Mutations in a minibinder against an Alphaproteobacteria response regulator

The target is a response regulator from Alphaproteobacteria.

Target sequence: MKVLVLEDDELLASLLAEELSEAGYEVLGPAETVAGAFGIIAQGQMPDLALVDIRLRYGSRGTEFVKEARERFDFPCIFVSAEASEAFLHRHLALGYIGKPYPPAHIVECVAMAEEMIEGRQPERIPEGFHLFA

Starting binder sequence: SERERRIMARRALRRYHRAKRVLRRRIRNFLESDFEDGDDRADALTRIQSAAIWAEFYLERYRALQ

Structure prediction before any mutation:
């Protein structure tokens, strides 16, 4: 499964990519910007899932990526957010959200859950730190 | 195997030190910064908190592999 990561925290982006790769996922990016994320797709690397940080540096918003991606492509998204209310405002665009700050294990479990859902299965449990949208 | 355990432990320790170095830098930058926007301050604190959580995760992984 190909996972696009849109995260501008260089430490988190690199470590998350390492953890997901060790778990057997192909990581696209990580991208630090909305433009960078679309650039990856334009190069022919279509994700199966995107992990999208809502607040990027300098006022940029990951919701801008997700809004456009939902219009143009079919892959689902998961938000990463420090603010539950901001993720909820855009709940129609994503499977759910993961609260910041998060430990690495929560992300790997959330990606595994999303993989089950994409394959048409019901996940056995909702990982700690993940908030599924109805 | 013992070789795999040693490789995993060395990786965990390396990742711990990387996260700890970033954590120290972010704390230093935070203490030296003037924040005009409360959202910028909160974002800086979240980045510190994230580095700390990831450092602790890798330290615990290292200890578990000893």
């Amino acid at each position: 499964m190909k996972v696009l990561v849109l995260e501008d925290d260089e430490l988190l982006a690199s470590l998350l990519a390492e953890e997901l790769s060790e778990a057997g996922y192909e990581v696209l990016g990580p991208a630090e910007t909305v433009a960078g994320a679309f650039g990856i797709i334009a190069q022919g690397q279509m994700p199966d899932l995107a992990l999208v940080d809502i607040r990027l540096r300098y006022g940029s918003r990951g919701t801008e990526f997700v809004k456009e991606a939902r219009e143009r492509f079919d892959f689902p998204c998961i938000f990463v957010s420090a603010e539950a209310s901001e993720a909820f405002l855009h709940r129609h665009l994503a499977l759910g959200y993961i609260g910041k700050p998060y430990p690495p294990a929560h992300i790997v479990e959330c990606v595994a859950m999303a993989e089950e859902m994409i394959e048409g299965r019901q996940p056995e449990r909702i990982p700690e730190g993940f908030h599924l949208f109805a | 195997s013992e070789r795999e355990r040693r490789i995993m432990a060395r990786r965990a320790l390396r990742r711990y030190h990387r996260a700890k170095r970033v954590l120290r830098r972010r704390i230093r930058n935070f203490l030296e910064s003037d924040f005009e926007d409360g959202d910028d301050r909160a974002d800086a604190l979240t980045r510190i908190q994230s580095a700390a959580i990831w450092a602790e995760f890798y330290l615990e992984r290292y200890r578990a592999l000893q």

All structures and outcomes described here are predicted by computation, and none has been measured.

1. With W54K, predicted binding deteriorates sharply relative to the template (the best design so far, here the starting sequence). W54, on the binder's second helix, lies against target L12, L15, L16, Y102 and P104 and hydrogen-bonds to the Y102 backbone. Lysine keeps that bond and still reaches L12, L15 and P104, but it no longer packs against L16 or Y102, and binder I53 loses target P103. The likely cost is that of placing a charged group among nonpolar side chains. The mutation is dropped.

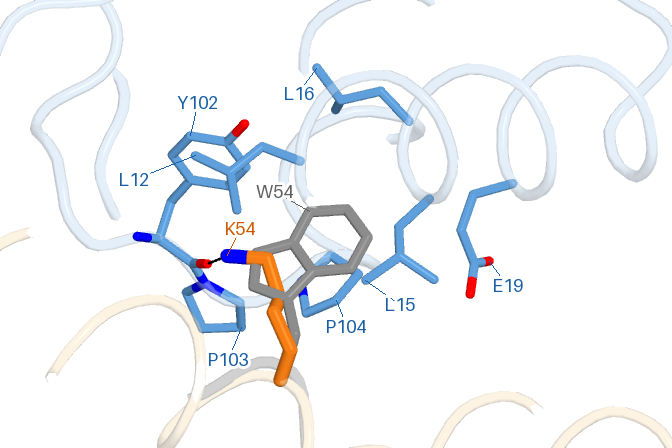
W54K beside target L12, L15, L16, E19 and Y102 to P104, with the old side chain in gray, the new one in orange and target residues in blue. Each close-up shows one of several predicted models, with close polar atoms joined by dashes; the discussion ignores those that don't recur across predictions.

2. Predicted binding with R47M+I53S worsens. On the second helix, R47 forms salt bridges with D8 and D9 in a target loop, though it also sits near the like charge of target R57. Methionine only grazes D9. I53 rests on target P101 and P103, whereas the smaller serine hardly reaches P101. A new salt bridge from binder D43 to target R55 evidently does not compensate. Either loss could explain the result, and neither mutation is kept.

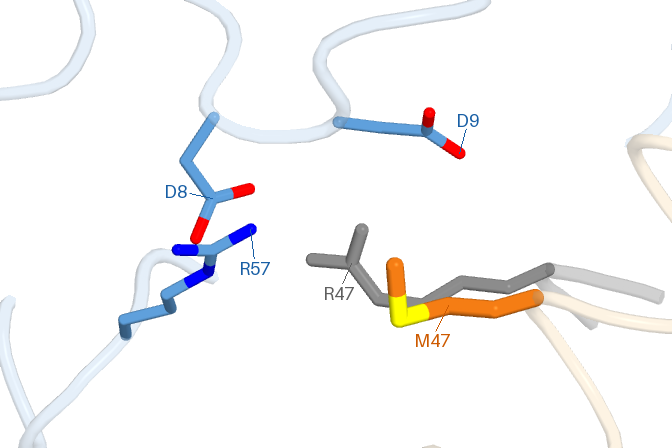
R47M with target D8, D9 and R57.

3. The S50Q mutant is predicted to bind about as strongly as the template. S50, on the second helix, packs against target L12. The longer glutamine also reaches P101 and Y102 and hydrogen-bonds to the Y102 backbone. Nearby, the salt bridge to target R55 passes from binder D39 to D40, and binder D43 settles against R55. The added contacts bring no clear benefit in this setting, so the template stands.

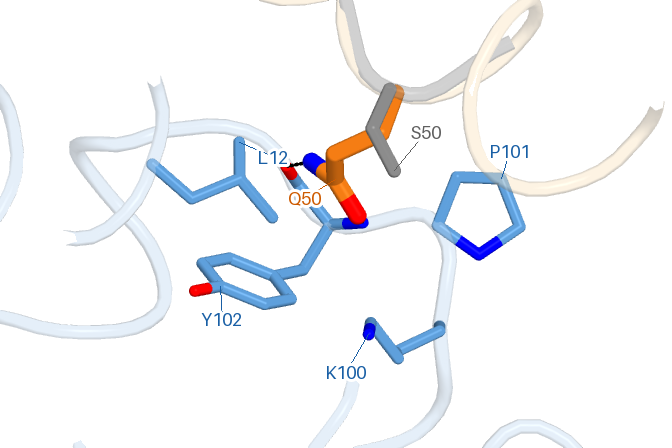
S50Q with target L12, K100, P101 and Y102.

4. Of the template and the E60A mutant, neither is predicted to be the better binder. Position 60 is on the second helix but makes no lasting contact with the target as either glutamate or alanine. Removing a charge that has no partner across the interface would be expected to matter little. E60 is retained.

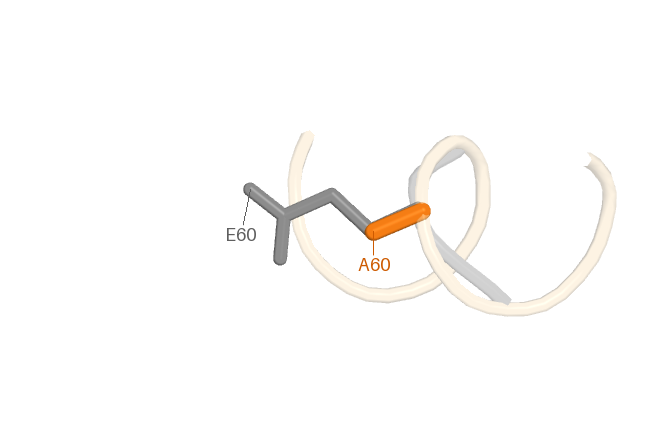
E60A, with no target residue near enough to be drawn.

5. The D39E+Q49K mutant looks neither better nor worse than the template in predicted binding. Both positions are on the second helix. D39 pairs with target R55, and the longer glutamate packs against that arginine and forms salt bridges with both it and target R61. Meanwhile, Q49 rests on target P101, which lysine scarcely touches. A gain and a loss may cancel, or both may be unimportant. The pair is not adopted.

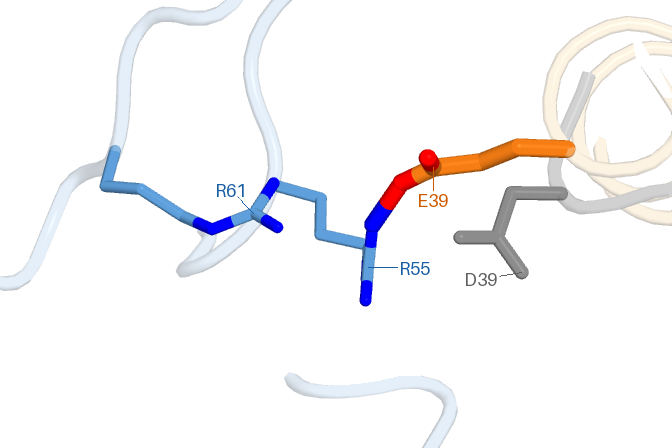
D39E with target R55 and R61.

6. With A19E+Y58M, predicted binding deteriorates greatly. A19, on the binder's first helix, packs against target L11, and the glutamate lies against target L15 instead. Y58, on the second helix, packs against target L15 and E19 and hydrogen-bonds to the latter, while methionine makes only glancing contact with either. The disturbance spreads: binder S50 leaves target L12, and binder W54 gains contact with target E19 but loses its bond to the Y102 backbone. An acid beside leucines and the loss of the tyrosine are both plausible causes, which this mutant cannot separate. Both mutations are discarded.

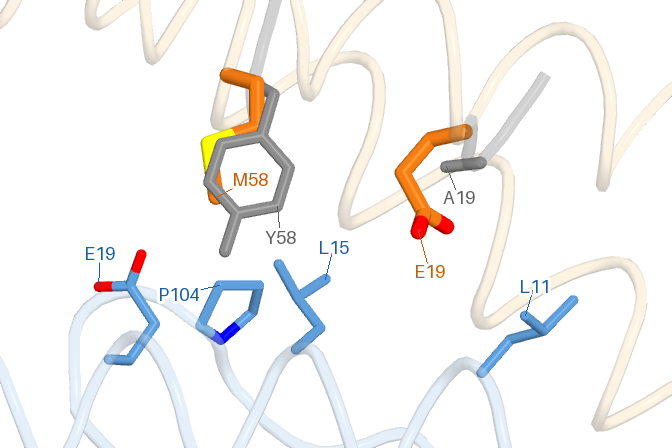
Y58M and A19E with target L11, L15, E19 and P104.

7. Predicted binding with D39E alone holds. The glutamate again extends the original salt bridge with target R55 to include target R61, with no clear benefit, perhaps because exposed charge pairs compete with water. Since D39E is neutral by itself, Q49K probably had little effect in mutant 5. The template keeps D39.

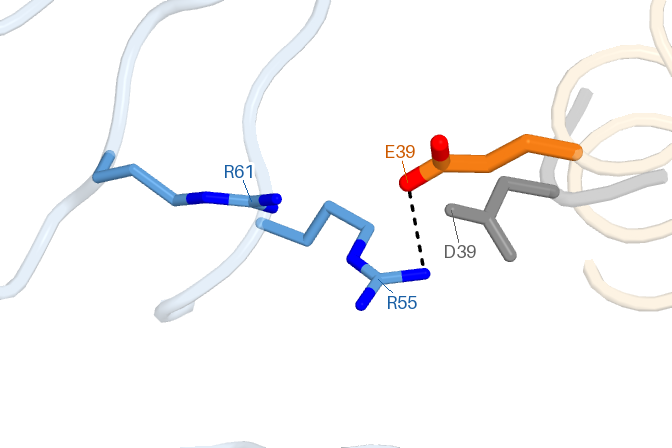
D39E on its own, with target R55 and R61.

8. The R18Q mutant is expected to bind about as strongly as the template. R18, on the first helix, packs against target L11 and forms a salt bridge with target E18. Glutamine preserves the packing but cannot form the bridge, and binder R14 pairs with target E18 instead. The charge at position 18 thus appears dispensable on a helix rich in arginines. The mutation is not carried forward.

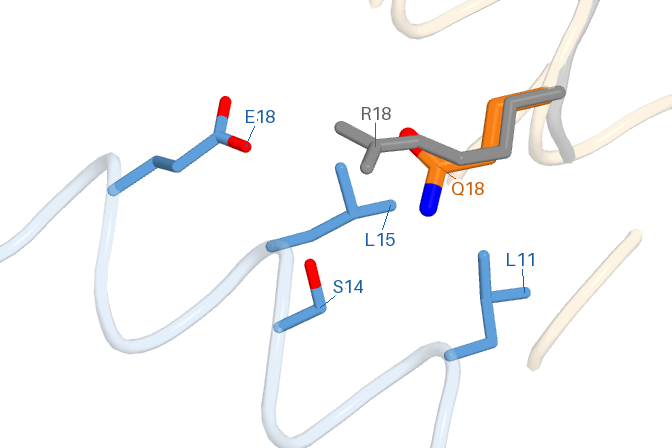
R18Q with target L11, S14, L15 and E18.

9. Between the template and the F57Y mutant, the prediction favors neither. F57, on the second helix, lies against P104 at the start of a target helix. Tyrosine keeps this contact and also reaches target A105. The site seems to have room for the hydroxyl without rewarding it, and F57 stays.

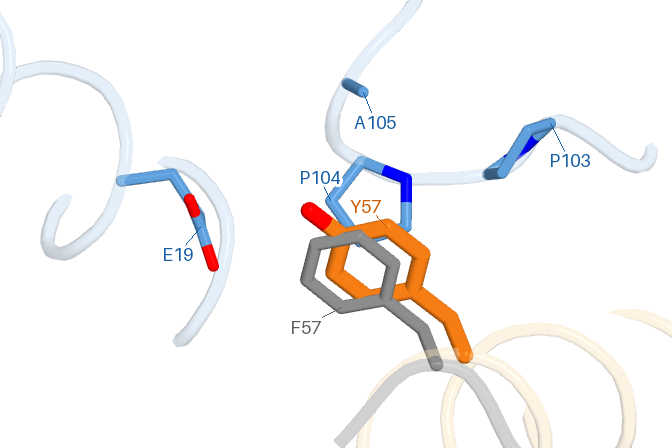
F57Y with target E19, P103, P104 and A105.

10. The W54A mutant looks like a better binder than the template in the prediction. Alanine retains contact with target P104 but gives up the tryptophan's packing against L12, L15, L16 and Y102, along with its backbone hydrogen bond. Binder S50 also loosens from target L12. In exchange, binder I53 gains target Y102 and binder F57 gains target P103. The lost contacts would not suggest an improvement, but removing the bulky ring may let the second helix settle better against the target's proline-rich loop. Unlike the lysine of mutant 1, alanine brings no charge to this nonpolar site. W54A is carried forward as the new template.

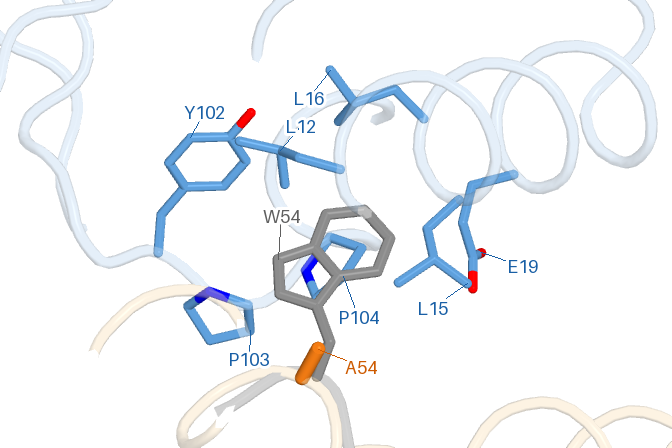
W54A with target L12, L15, L16, E19 and Y102 to P104.

11. With A19E added to the new template, predicted binding deteriorates severely. The alanine packs against target L11, but with glutamate no reliable bound arrangement emerges, so there are no new contacts to describe. A larger, charged side chain presumably fits poorly against the leucine, on a target helix that is already acidic. A19E could therefore be enough to explain mutant 6, although that mutant still had W54. A19 is retained.

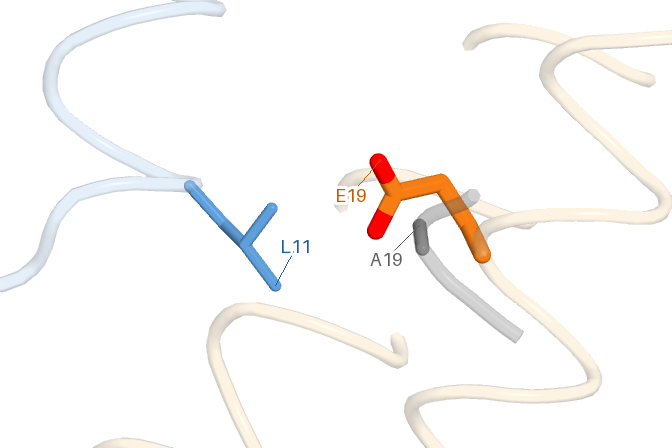
A19E with target L11.

12. Predicted binding with S50Q+I53T improves. In the template, S50 only brushes target D9, L12, K100 and P101. Glutamine packs against L12 and P101 and hydrogen-bonds to the Y102 backbone. Threonine, branched like isoleucine but smaller, preserves the contacts of position 53 with target P101, Y102 and P103, while binder F57 loses target P104. S50Q was neutral when W54 already bonded to the Y102 backbone, so it may be more useful now that the tryptophan is gone. However, neither mutation is tested alone on this template, and the credit belongs to the pair. Both join W54A in the template.

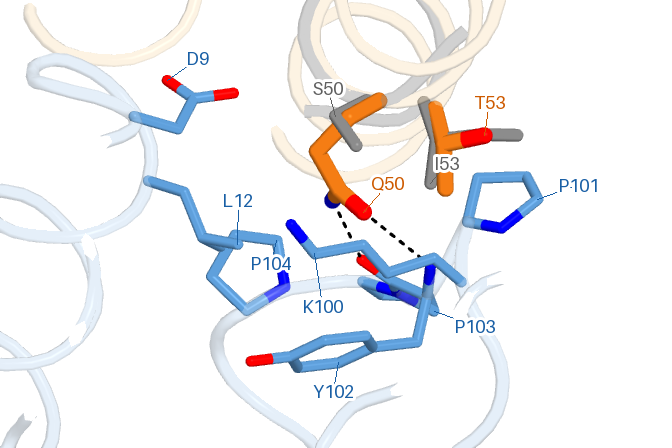
S50Q and I53T with target D9, L12 and K100 to P104.

13. The Y58E+R61Q mutant is predicted to bind less strongly than the template. Both second-helix positions face target E19: Y58 hydrogen-bonds to it while packing against it and against target L15 and P104, and binder R61 forms a salt bridge with it. Glutamate at 58 loses these contacts and puts a negative charge beside the target's acid, while glutamine at 61 finds no stable partner. Binder R47 also stops packing against target D9. Repulsion and lost packing probably both contribute, and the pair is dropped.

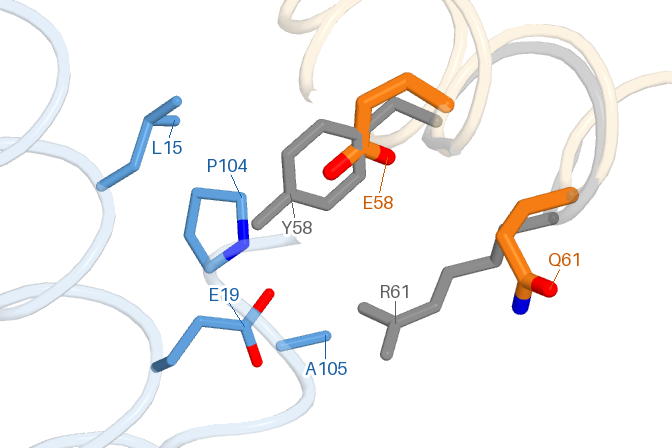
Y58E and R61Q with target L15, E19, P104 and A105.

14. Of the template and the F57L mutant, neither binds better in the prediction. Leucine lies against target P103 and A105 just as phenylalanine does, which suggests that an aromatic ring is not required here. Elsewhere, binder D43 loses its salt bridge to target R55, binder Y58 leaves target P104, and the packing of binder R47 shifts from target D9 to target R57, all without a clear net effect. The template keeps F57.

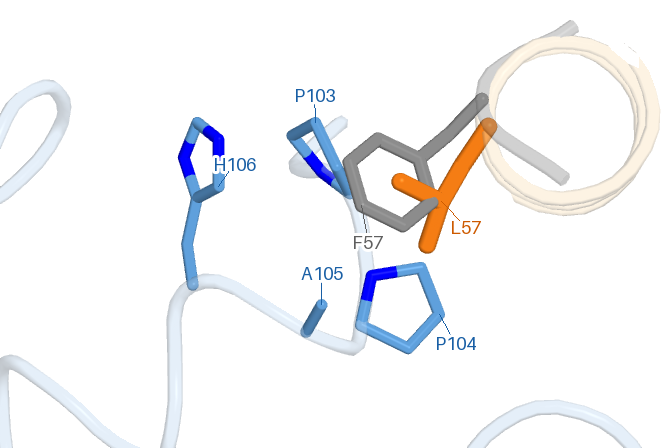
F57L with target P103, P104, A105 and H106.

15. The R18H+R47Y mutant looks comparable to the template in predicted binding. Histidine at 18 keeps the packing against target L11 and loses the salt bridge to target E18, as glutamine did. Tyrosine at 47 still packs against target D9, replaces the salt bridge to D8 with a hydrogen bond, and removes the like-charge approach to target R57. Binder T46 loses contact with target K100. Position 47 appears to manage without a charge when a polar contact to D8 remains, something methionine did not provide. Neither mutation is adopted.

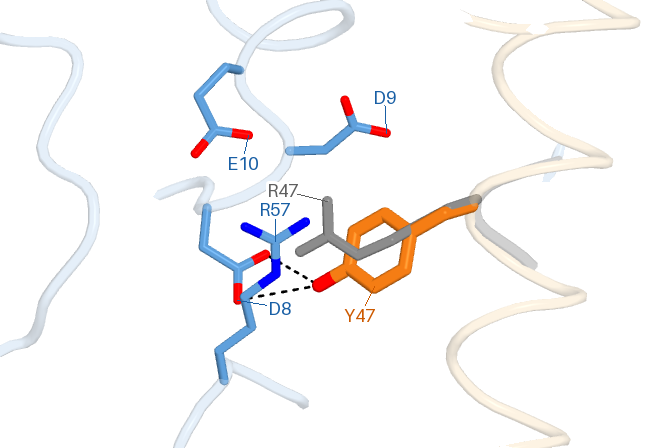
R47Y with target D8, D9, E10 and R57.

16. With R47K, predicted binding is essentially unchanged. Lysine reproduces the arginine's salt bridge to target D8, its packing against D9 and its proximity to target R57, and binder D39 gains contact with target R55. The two basic residues seem interchangeable here, and R47 stays.

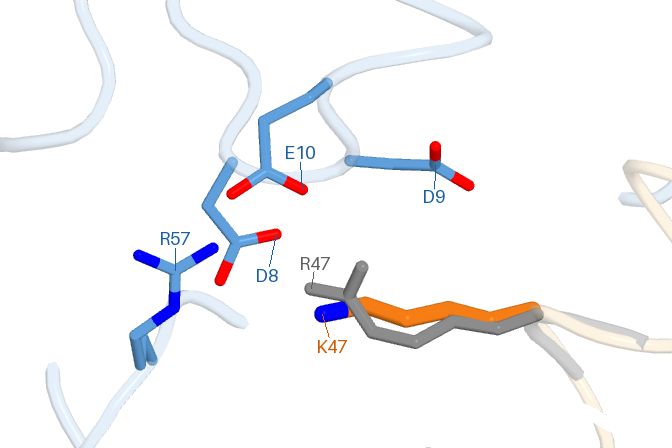
R47K with target D8, D9, E10 and R57.

17. Predicted binding with R61I holds. The binder's arginine forms a salt bridge with target E19, whereas isoleucine makes no persistent contact with the target. That bridge therefore appears expendable, which points to Y58E as the likelier cause of the decline in mutant 13. The mutation is not kept.

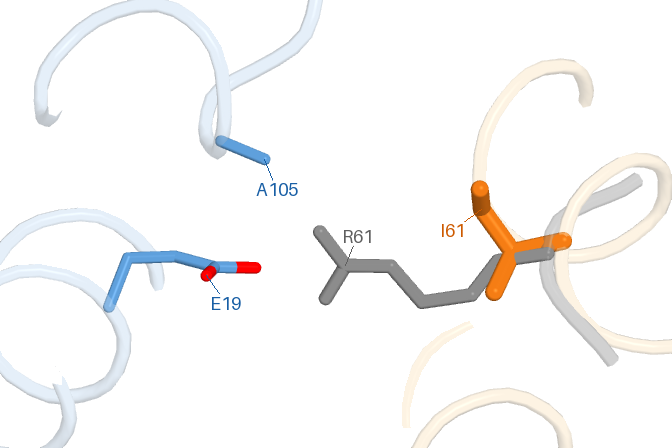
R61I with target E19 and A105.

The best design overall is mutant 12, which differs from the start by S50Q+I53T+W54A. It is predicted to bind far better than the starting design, and its interface is modelled with confidence.

Final binder sequence: SERERRIMARRALRRYHRAKRVLRRRIRNFLESDFEDGDDRADALTRIQQAATAAEFYLERYRALQ

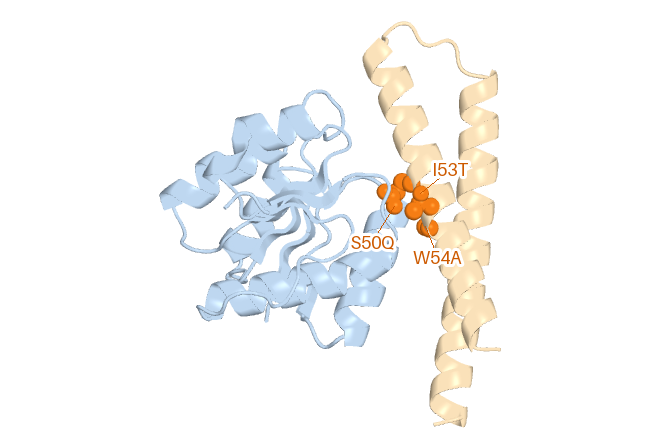
The whole final complex, with the target in pale blue, the binder in pale orange and the side chains that differ from the start as orange spheres.

For this target, the predictions favor a close, uncharged fit against L11, L12 and L15 and the stretch from P101 to A105. On the binder's first helix, A19 and V22 cover target L11. On the second, alanine at 54 is preferred to tryptophan, and it is best accompanied by glutamine at 50, which bonds to the target's Y102 backbone, together with threonine at 53 along the proline-rich loop. Position 57 accepts phenylalanine, tyrosine or leucine. Tyrosine is the favored residue at 58, where it combines packing with a hydrogen bond to target E19, although it was only ever replaced alongside another mutation.

Around this core, the predictions are more tolerant. Binder R11, R15 and R26 pair with the target's acidic residues but were never varied. Position 47 accepts arginine, lysine or tyrosine, each keeping a polar contact with target D8. The salt bridges from binder positions 18 and 61 can each be given up, and an extra one from position 39 adds no clear benefit. The changes to avoid are lysine at 54, glutamate at 19 and probably at 58, and the combined loss of contact at 47 and 53.